The binder, a nanobody, covered a mostly helical surface, with adjoining loops, where hydrophobic and charged side chains lay close together. That surface belonged to an ArnR1-like winged helix-turn-helix domain-containing protein from Nitrososphaeria.

Target: MEYTPLDIIAMILETLNFKRGRILLNRFLPPDQLQNYLTVLQENRMLVYEEEKQTYKTTDKGMYFLQIYNQVGDLVAPTGI

Starting binder: QVQLVESGGGSVQAGGSLRLSCAASGQILSNYTFGWFRQAPGKEREGVAALHKRFRLTYYADSVKGRFTVSLDNAKNTVYLQMNSLKPEDTALYYCAAGKGLKGLELPPEDYDYWGQGTQVTVSA

Predicted structure:
């Protein structure tokens, strides 16, 4: 199944704050492609790397994107169509 | 609020197959992970398989990989667990569960908010 760039961004923003999130993403996204998305998301301040925890954190901008993405997804995916 | 009702449990001989159903009712949102869990008497509940509705990502415990398949029928709001090549150690009470987002995909029970009552599966030698 092929995902849109917006789908991939949403998956990344939802999963990278989980201990096993990168492992999950690497099952369908090559490591170099994942790194390219991570770079773009950090440049756009949707994601930040927290050096002291050695983990990524989704910013307020990233959370706002997720809110809109999920609301649109729920609107265009009605039950029974 | 989401309500989950499992069905399809029963008794089969080893090597047989069963298909469990989990009918979801209430408001179903696409950003939910559905998980199948099981608990045998005297054992801890363990995760079996999961499916995230929107992204169609799946996860299987090592003990069932290759034998069980989780799937979704959107029109019926029903999640299935197809269980093939059943073994006596698969005997358990099977639960359907649902949790918001992707964090439940690797089957941590604490990330699931809604649980069914369970359906019994018994596999005889």
């Amino acid at each position: 199944m092929e995902y849109t760039p917006l789908d991939i961004i949403a998956m990344i923003l939802e999963t990278l704050n989980f201990k096993r999130g990168r492992i999950l993403l690497n099952r369908f996204l090559p490591p170099d492609q994942l790194q390219n998305y991570l770079t773009v998301l950090q440049e756009n301040r949707m994601l930040v790397y927290e050096e002291e925890k050695q983990t990524y954190k989704t910013t307020d901008k990233g959370m706002y994107f997720l809110q809109i993405y999920n609301q649109v997804g729920d609107l265009v995916a009605p039950t029974g169509i | 609020q989401v309500q989950l009702v499992e069905s399809g449990g029963g008794s089969v001989q080893a090597g047989g197959s069963l298909r469990l159903s989990c009918a979801a009712s209430g408001q179903i949102l696409s950003n939910y992970t559905f998980g199948w869990f099981r608990q045998a008497p005297g054992k801890e509940r363990e995760g079996v398989a999961a499916l995230h509705k929107r992204f169609r990502l799946t996860y299987y415990a090592d003990s069932v990989k290759g034998r069980f398949t989780v799937s979704l029928d959107n029109a019926k709001n029903t999640v299935y667990l197809q269980m093939n090549s059943l073994k006596p150690e698969d005997t358990a009470l099977y639960y359907c569960a649902a949790g918001k987002g992707l964090k439940g995909l690797e089957l941590p029970p604490e990330d699931y908010d809604y649980w069914g009552q369970g359906t019994q599966v018994t596999v005889s030698a």

All structures and outcomes here were computed, not measured. Numbering runs sequentially along each chain, without an antibody scheme. Mutations were made in the best binder so far, called the reference, and the residues they touched are the target's unless stated otherwise.

The first design, L57I, altered a CDR2 leucine resting against F28. We'd expect binding on par with the reference's. Isoleucine kept that contact, suggesting that either hydrophobic shape served.

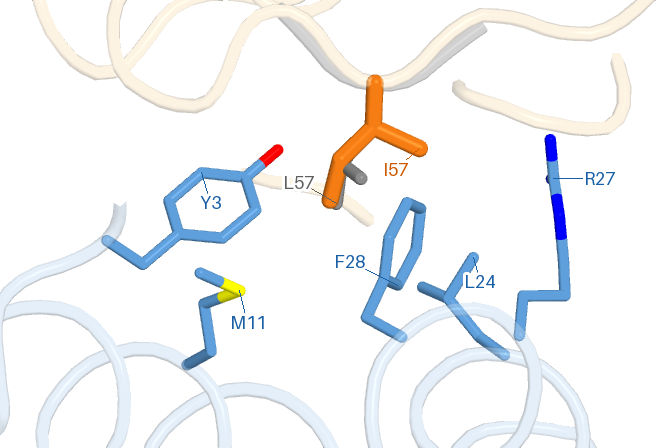
L57I near Y3, M11 and F28, with the old side chain gray, the new one orange and target residues blue. Dashes in these pictures mark polar contacts in a single prediction; the text goes by what most predictions agree on, which may be fewer bonds.

L105V shortened a CDR3 leucine that lay against L24. This was predicted to be neutral for binding. Valine only grazed L24, so that contact apparently contributed little at this stage.

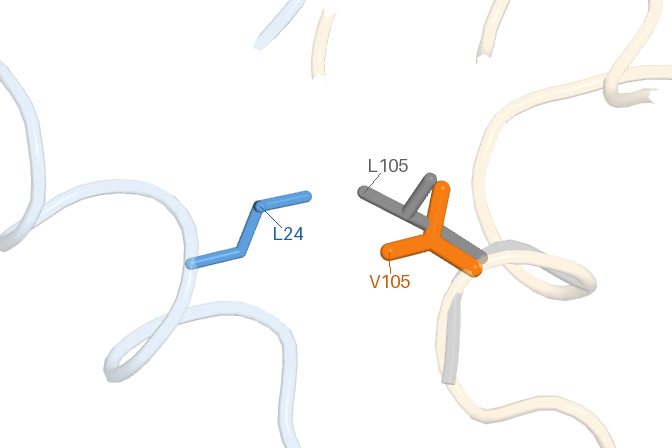
L105V beside target L24.

S30T changed a CDR1 hydrogen-bond partner of D74, while L102I changed a CDR3 leucine touching M11, E14 and T15. Predicted affinity held steady. Threonine preserved the hydroxyl chemistry and added a backbone hydrogen bond to D74, whereas isoleucine lost M11.

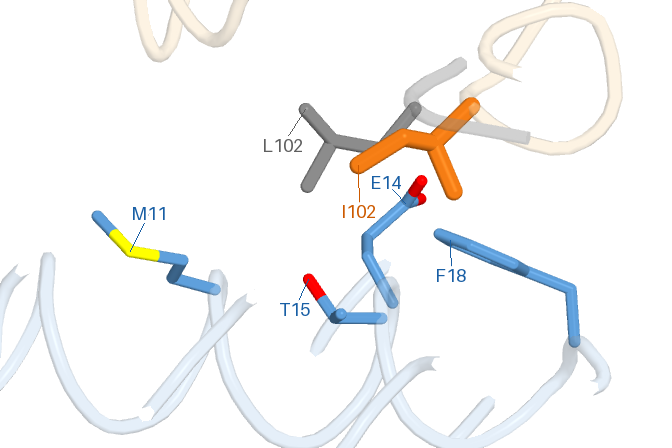
L102I with target M11, E14, T15 and F18.

R54F replaced a CDR2 arginine that contacted Y69, hydrogen-bonded to N70 and formed a salt bridge with D74; K103L replaced a lysine against F18. The computed verdict was far worse. No reliable pose emerged. Phenylalanine cannot supply arginine's polar bonds, though either mutation could have been responsible.

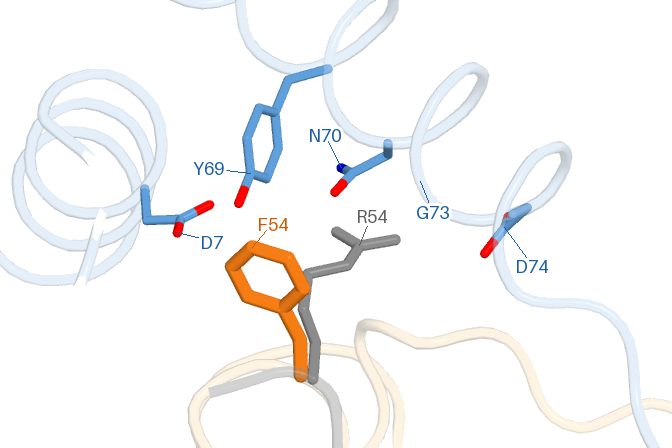
R54F laid onto the earlier pose, near target Y69, N70 and D74.

L29V shortened a CDR1 leucine against D74, and R54Y replaced the arginine linking Y69, N70 and D74. This variant may well bind far less tightly than the reference. Its placement was uncertain, and tyrosine's hydroxyl was plausibly a poor substitute for a charged group offering several hydrogen bonds.

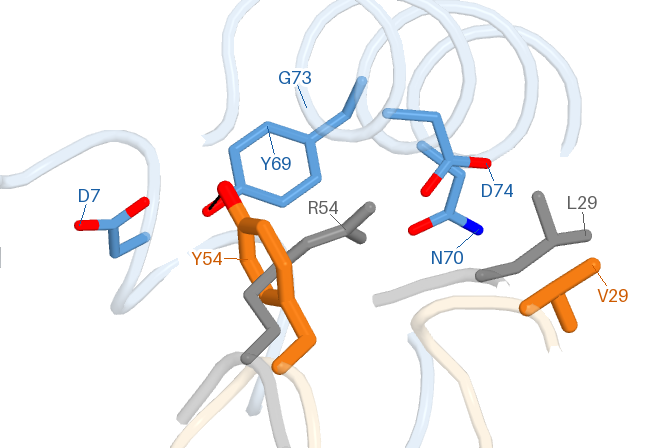
R54Y and L29V near target Y69, N70 and D74.

L29A trimmed the same leucine by D74, and G101E added a side chain to a glycine that skimmed E14. We'd expect weaker binding than the reference's. The model could not place this binder reliably. Lost contact area, or repulsion between two glutamates, might explain the decline.

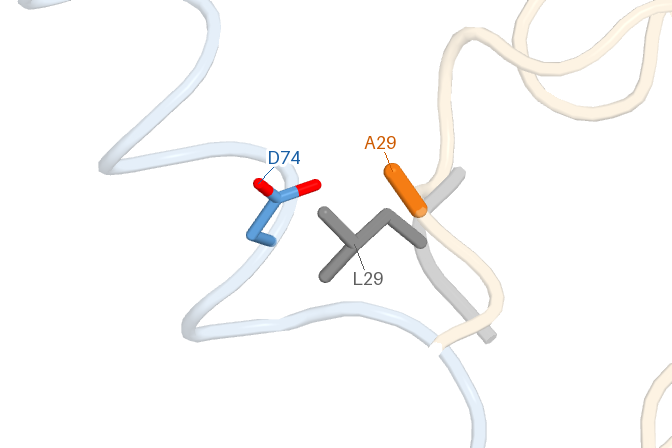
L29A beside target D74.

Y59G removed a CDR2 tyrosine that only brushed R27. The change was modelled as neutral for binding. Glycine remained marginally in contact, implying that the ring had added little.

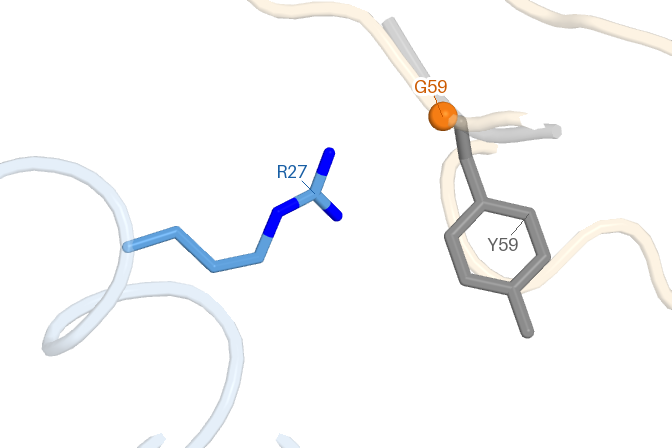
Y59G beside target R27.

R54K exchanged the arginine at Y69, N70 and D74 for lysine, while L102I revisited the leucine at M11, E14 and T15. Predicted affinity fell, and no dependable pose was found. Since L102I had been tolerated alongside S30T, suspicion fell on lysine, which keeps the charge but lacks arginine's broad hydrogen-bonding group.

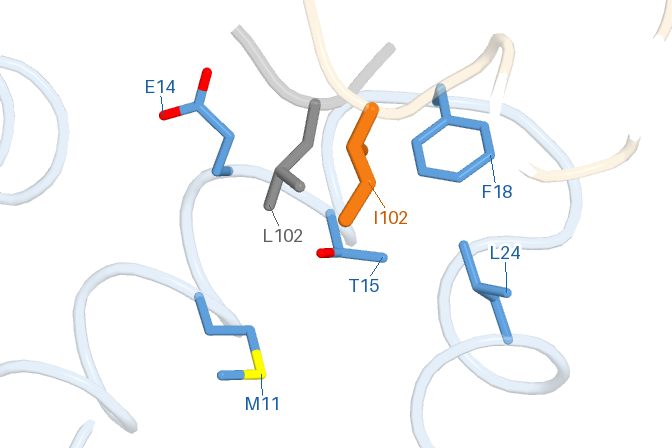
L102I among target M11, E14, T15 and F18.

G101D placed an acid at the glycine near E14, and L105F enlarged the leucine against L24. The prediction came out worse, with the binding geometry unresolved. Charge repulsion was again plausible, as was crowding by the ring.

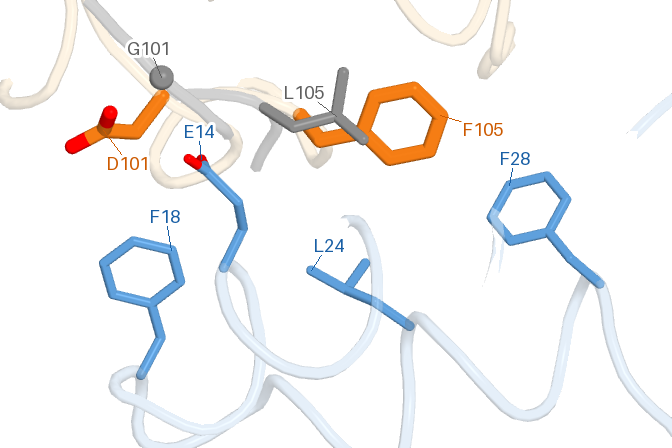
L105F and G101D near target E14, L24 and F28.

L29Y enlarged the leucine against D74, and Y59V shrank the tyrosine at the edge of R27. This variant may well bind more tightly, and it became the reference. Tyrosine still met D74, while valine grazed L24. The binder's L102 gained a backbone hydrogen bond to E14, and both it and binder E106 reached F18. Meanwhile, binder L105 left L24, and E106 lost its salt bridge to R20. The benefit may have come from this resettling of CDR3, and neither mutation could claim it alone.

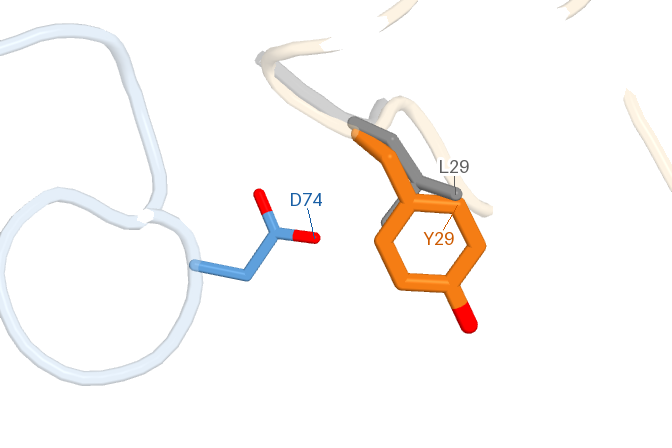
L29Y beside target D74.

R54H replaced the arginine bonded to N70 and D74, and L102Y enlarged the leucine now touching M11, E14, T15 and F18. We'd expect much weaker binding than the reference's. No trustworthy pose remained. Histidine is shorter than arginine and mostly uncharged, and tyrosine may have overfilled the leucine's space.

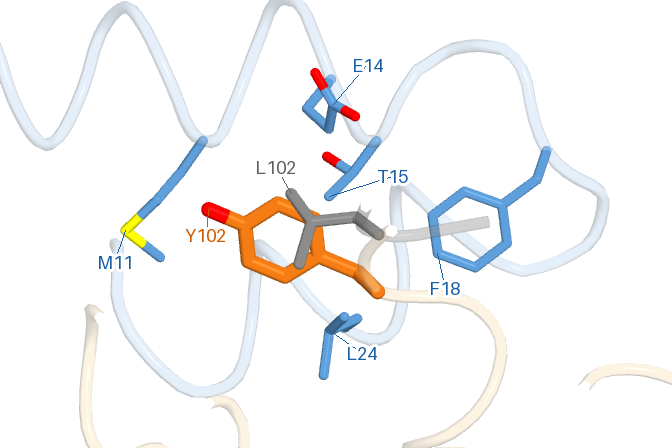
L102Y among target M11, E14, T15 and F18.

E106L replaced a CDR3 glutamate that touched F18 and hydrogen-bonded to the K19 backbone; P108E replaced a proline with no lasting contact. Together they were a predicted improvement and were carried forward. Leucine nestled against F18, R20 and L24, and the new glutamate formed a salt bridge with R20. Binder L105 gained L24 and F28, although binder L57 lost L24 and binder T58 lost a backbone hydrogen bond to R27. The pair seemed to divide the work, with one covering hydrophobic surface and the other meeting the charge.

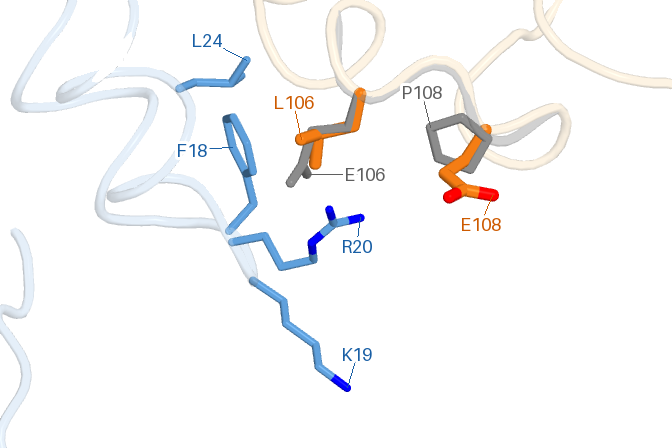
E106L and P108E near target F18, R20 and L24, with the old binder laid onto the new pose.

L105G stripped away the leucine against L24 and F28, while L106W enlarged the one against F18, R20 and L24. Predicted affinity dropped sharply, and the pose became uncertain. A cavity, a looser loop or an oversized ring could each have disrupted this hydrophobic cluster.

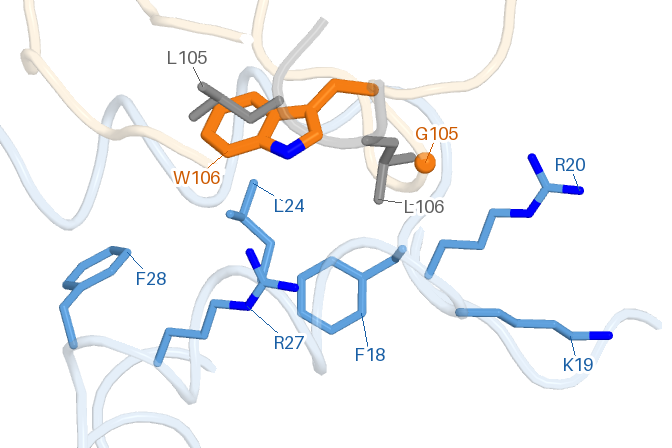
L106W and L105G near target F18, R20, L24 and F28.

G26S changed a CDR1 glycine with no steady contact, and Y29G removed the tyrosine against D74. The computed result was worse. Serine found no partner and glycine scarcely reached D74, consistent with position 29 benefiting from bulk, though a change in loop shape could also have mattered.

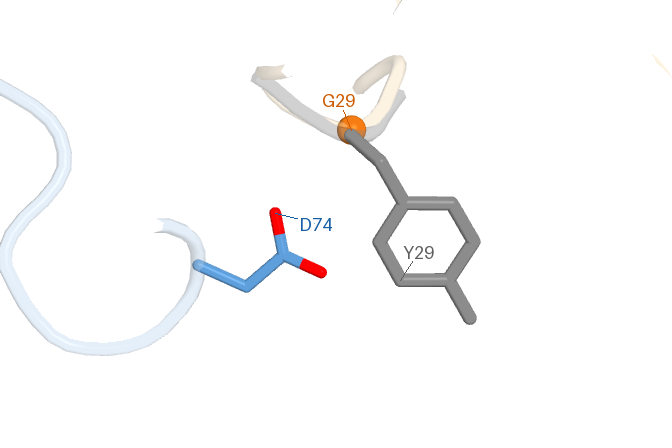
Y29G beside target D74.

R54A truncated the arginine then touching Y69 and hydrogen-bonding to N70, and K103L replaced the lysine against F18. This variant may well bind far less tightly. Alanine held no contact, leucine only skimmed T15, N17, R20 and G21, and the pose shifted. The binder's H52, F55 and A75 picked up E14, A10 and T79 respectively, but its L102 lost E14, T15 and F18. The original pose apparently depended on one or both of the replaced residues.

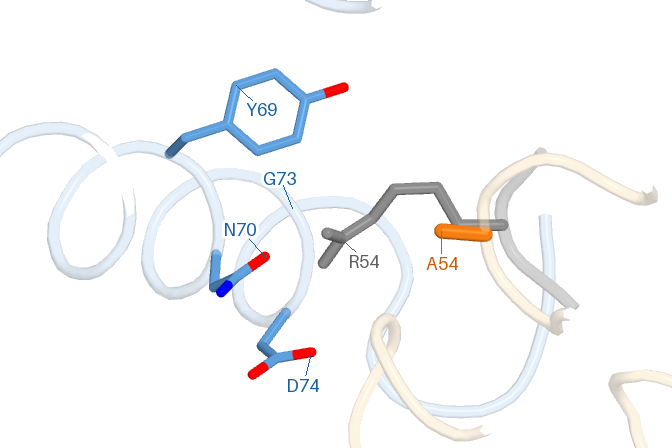
R54A near target Y69, N70 and D74.

F55M changed a CDR2 phenylalanine that lay against Y3, D7, M11 and Y69, with a backbone hydrogen bond to Y3. We'd expect stronger binding, and this design became the reference. Methionine kept everything except the packing against Y3. Binder R54 traded its N70 hydrogen bond for one to the Y69 backbone and gained contact with G73. A flexible side chain perhaps fitted this site more comfortably than a rigid ring.

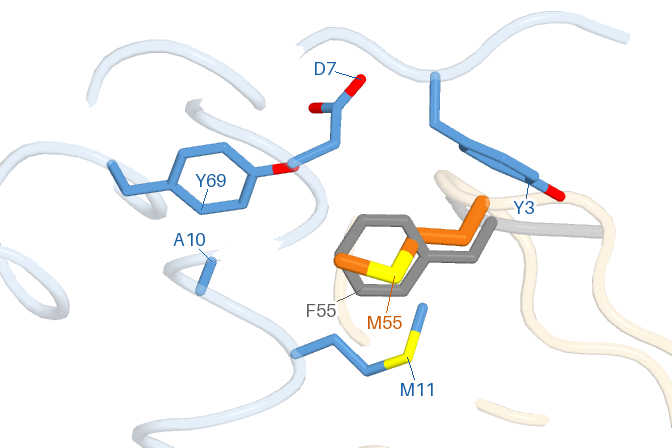
F55M among target Y3, D7, M11 and Y69.

N31R replaced a CDR1 asparagine that hydrogen-bonded to E14 and touched N70; L57I altered the leucine now against Y3, M11 and F28. The pair was a large predicted setback. Arginine kept N70 but lost the E14 bond, despite its complementary charge, and isoleucine lost M11. Binder R56 gained I81, while binder L102 lost E14, T15 and F18. Arginine may have been too long, although the earlier tolerance of L57I need not have held in this setting.

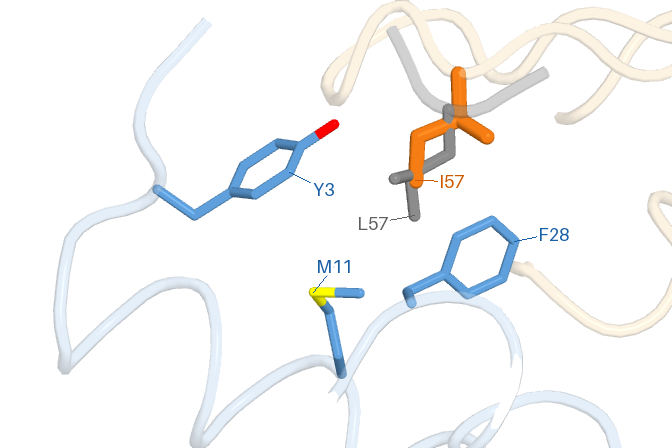
L57I with target Y3, M11 and F28.

R54K replaced the arginine now hydrogen-bonded to Y69 and touching G73, and L57M replaced the leucine against Y3, M11 and F28. Modelled affinity fell. Methionine kept all three contacts, but lysine merely rested against Y69, and binder L105 lost F28. The missing hydrogen bonds offered the likeliest explanation.

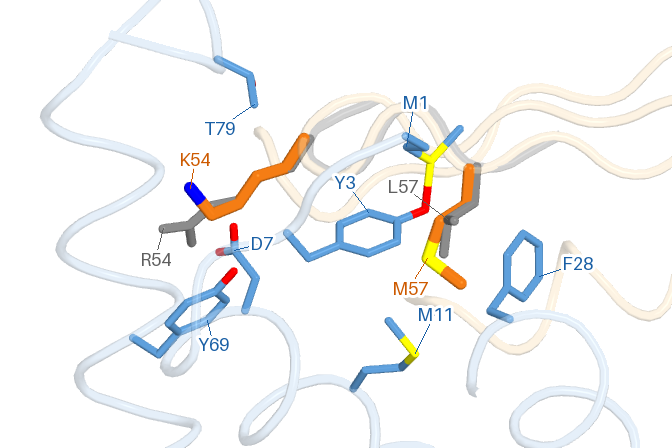
L57M and R54K near target Y3, M11, F28 and Y69.

The best design overall carried L29Y, F55M, Y59V, E106L and P108E. It was predicted to bind far better than the starting nanobody, with moderate confidence in its modelled interface.

Final binder: QVQLVESGGGSVQAGGSLRLSCAASGQIYSNYTFGWFRQAPGKEREGVAALHKRMRLTVYADSVKGRFTVSLDNAKNTVYLQMNSLKPEDTALYYCAAGKGLKGLLLEPEDYDYWGQGTQVTVSA

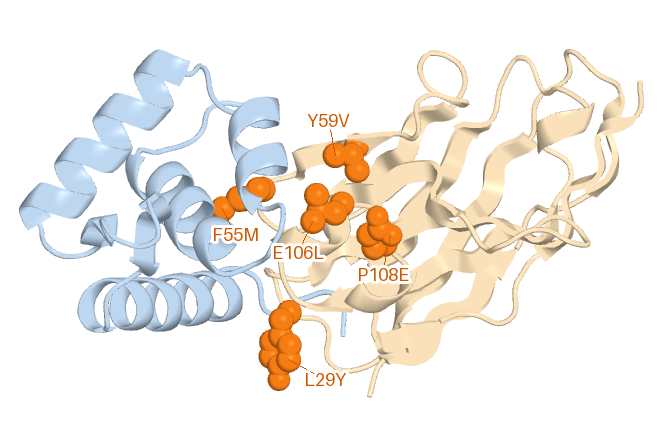
The final complex, with the target pale blue, the binder pale orange and the mutated side chains as orange spheres.

For this target, the predictions favored medium-sized hydrophobic side chains over the nonpolar surface: binder M55 against M11 and Y69, L57 against Y3, M11 and F28, and L102, L105 and L106 across the stretch containing M11, F18, L24 and F28. Around these, they favored arginine at 54 to hydrogen-bond near Y69 and N70, asparagine at 31 for E14, a small hydroxyl at 30 and a bulky residue at 29 for D74, and glutamate at 108 for R20. Position 59 seemed undemanding.

The predictions argued against replacing binder R54, even with lysine, and against arginine at 31, leucine at 103, acids at 101, glycine at 29 or 105, and large rings at 102, 105 or 106. Each of those warnings came from paired mutations and so remained an inference, best supported at position 54, where every replacement was part of a design predicted to bind more weakly.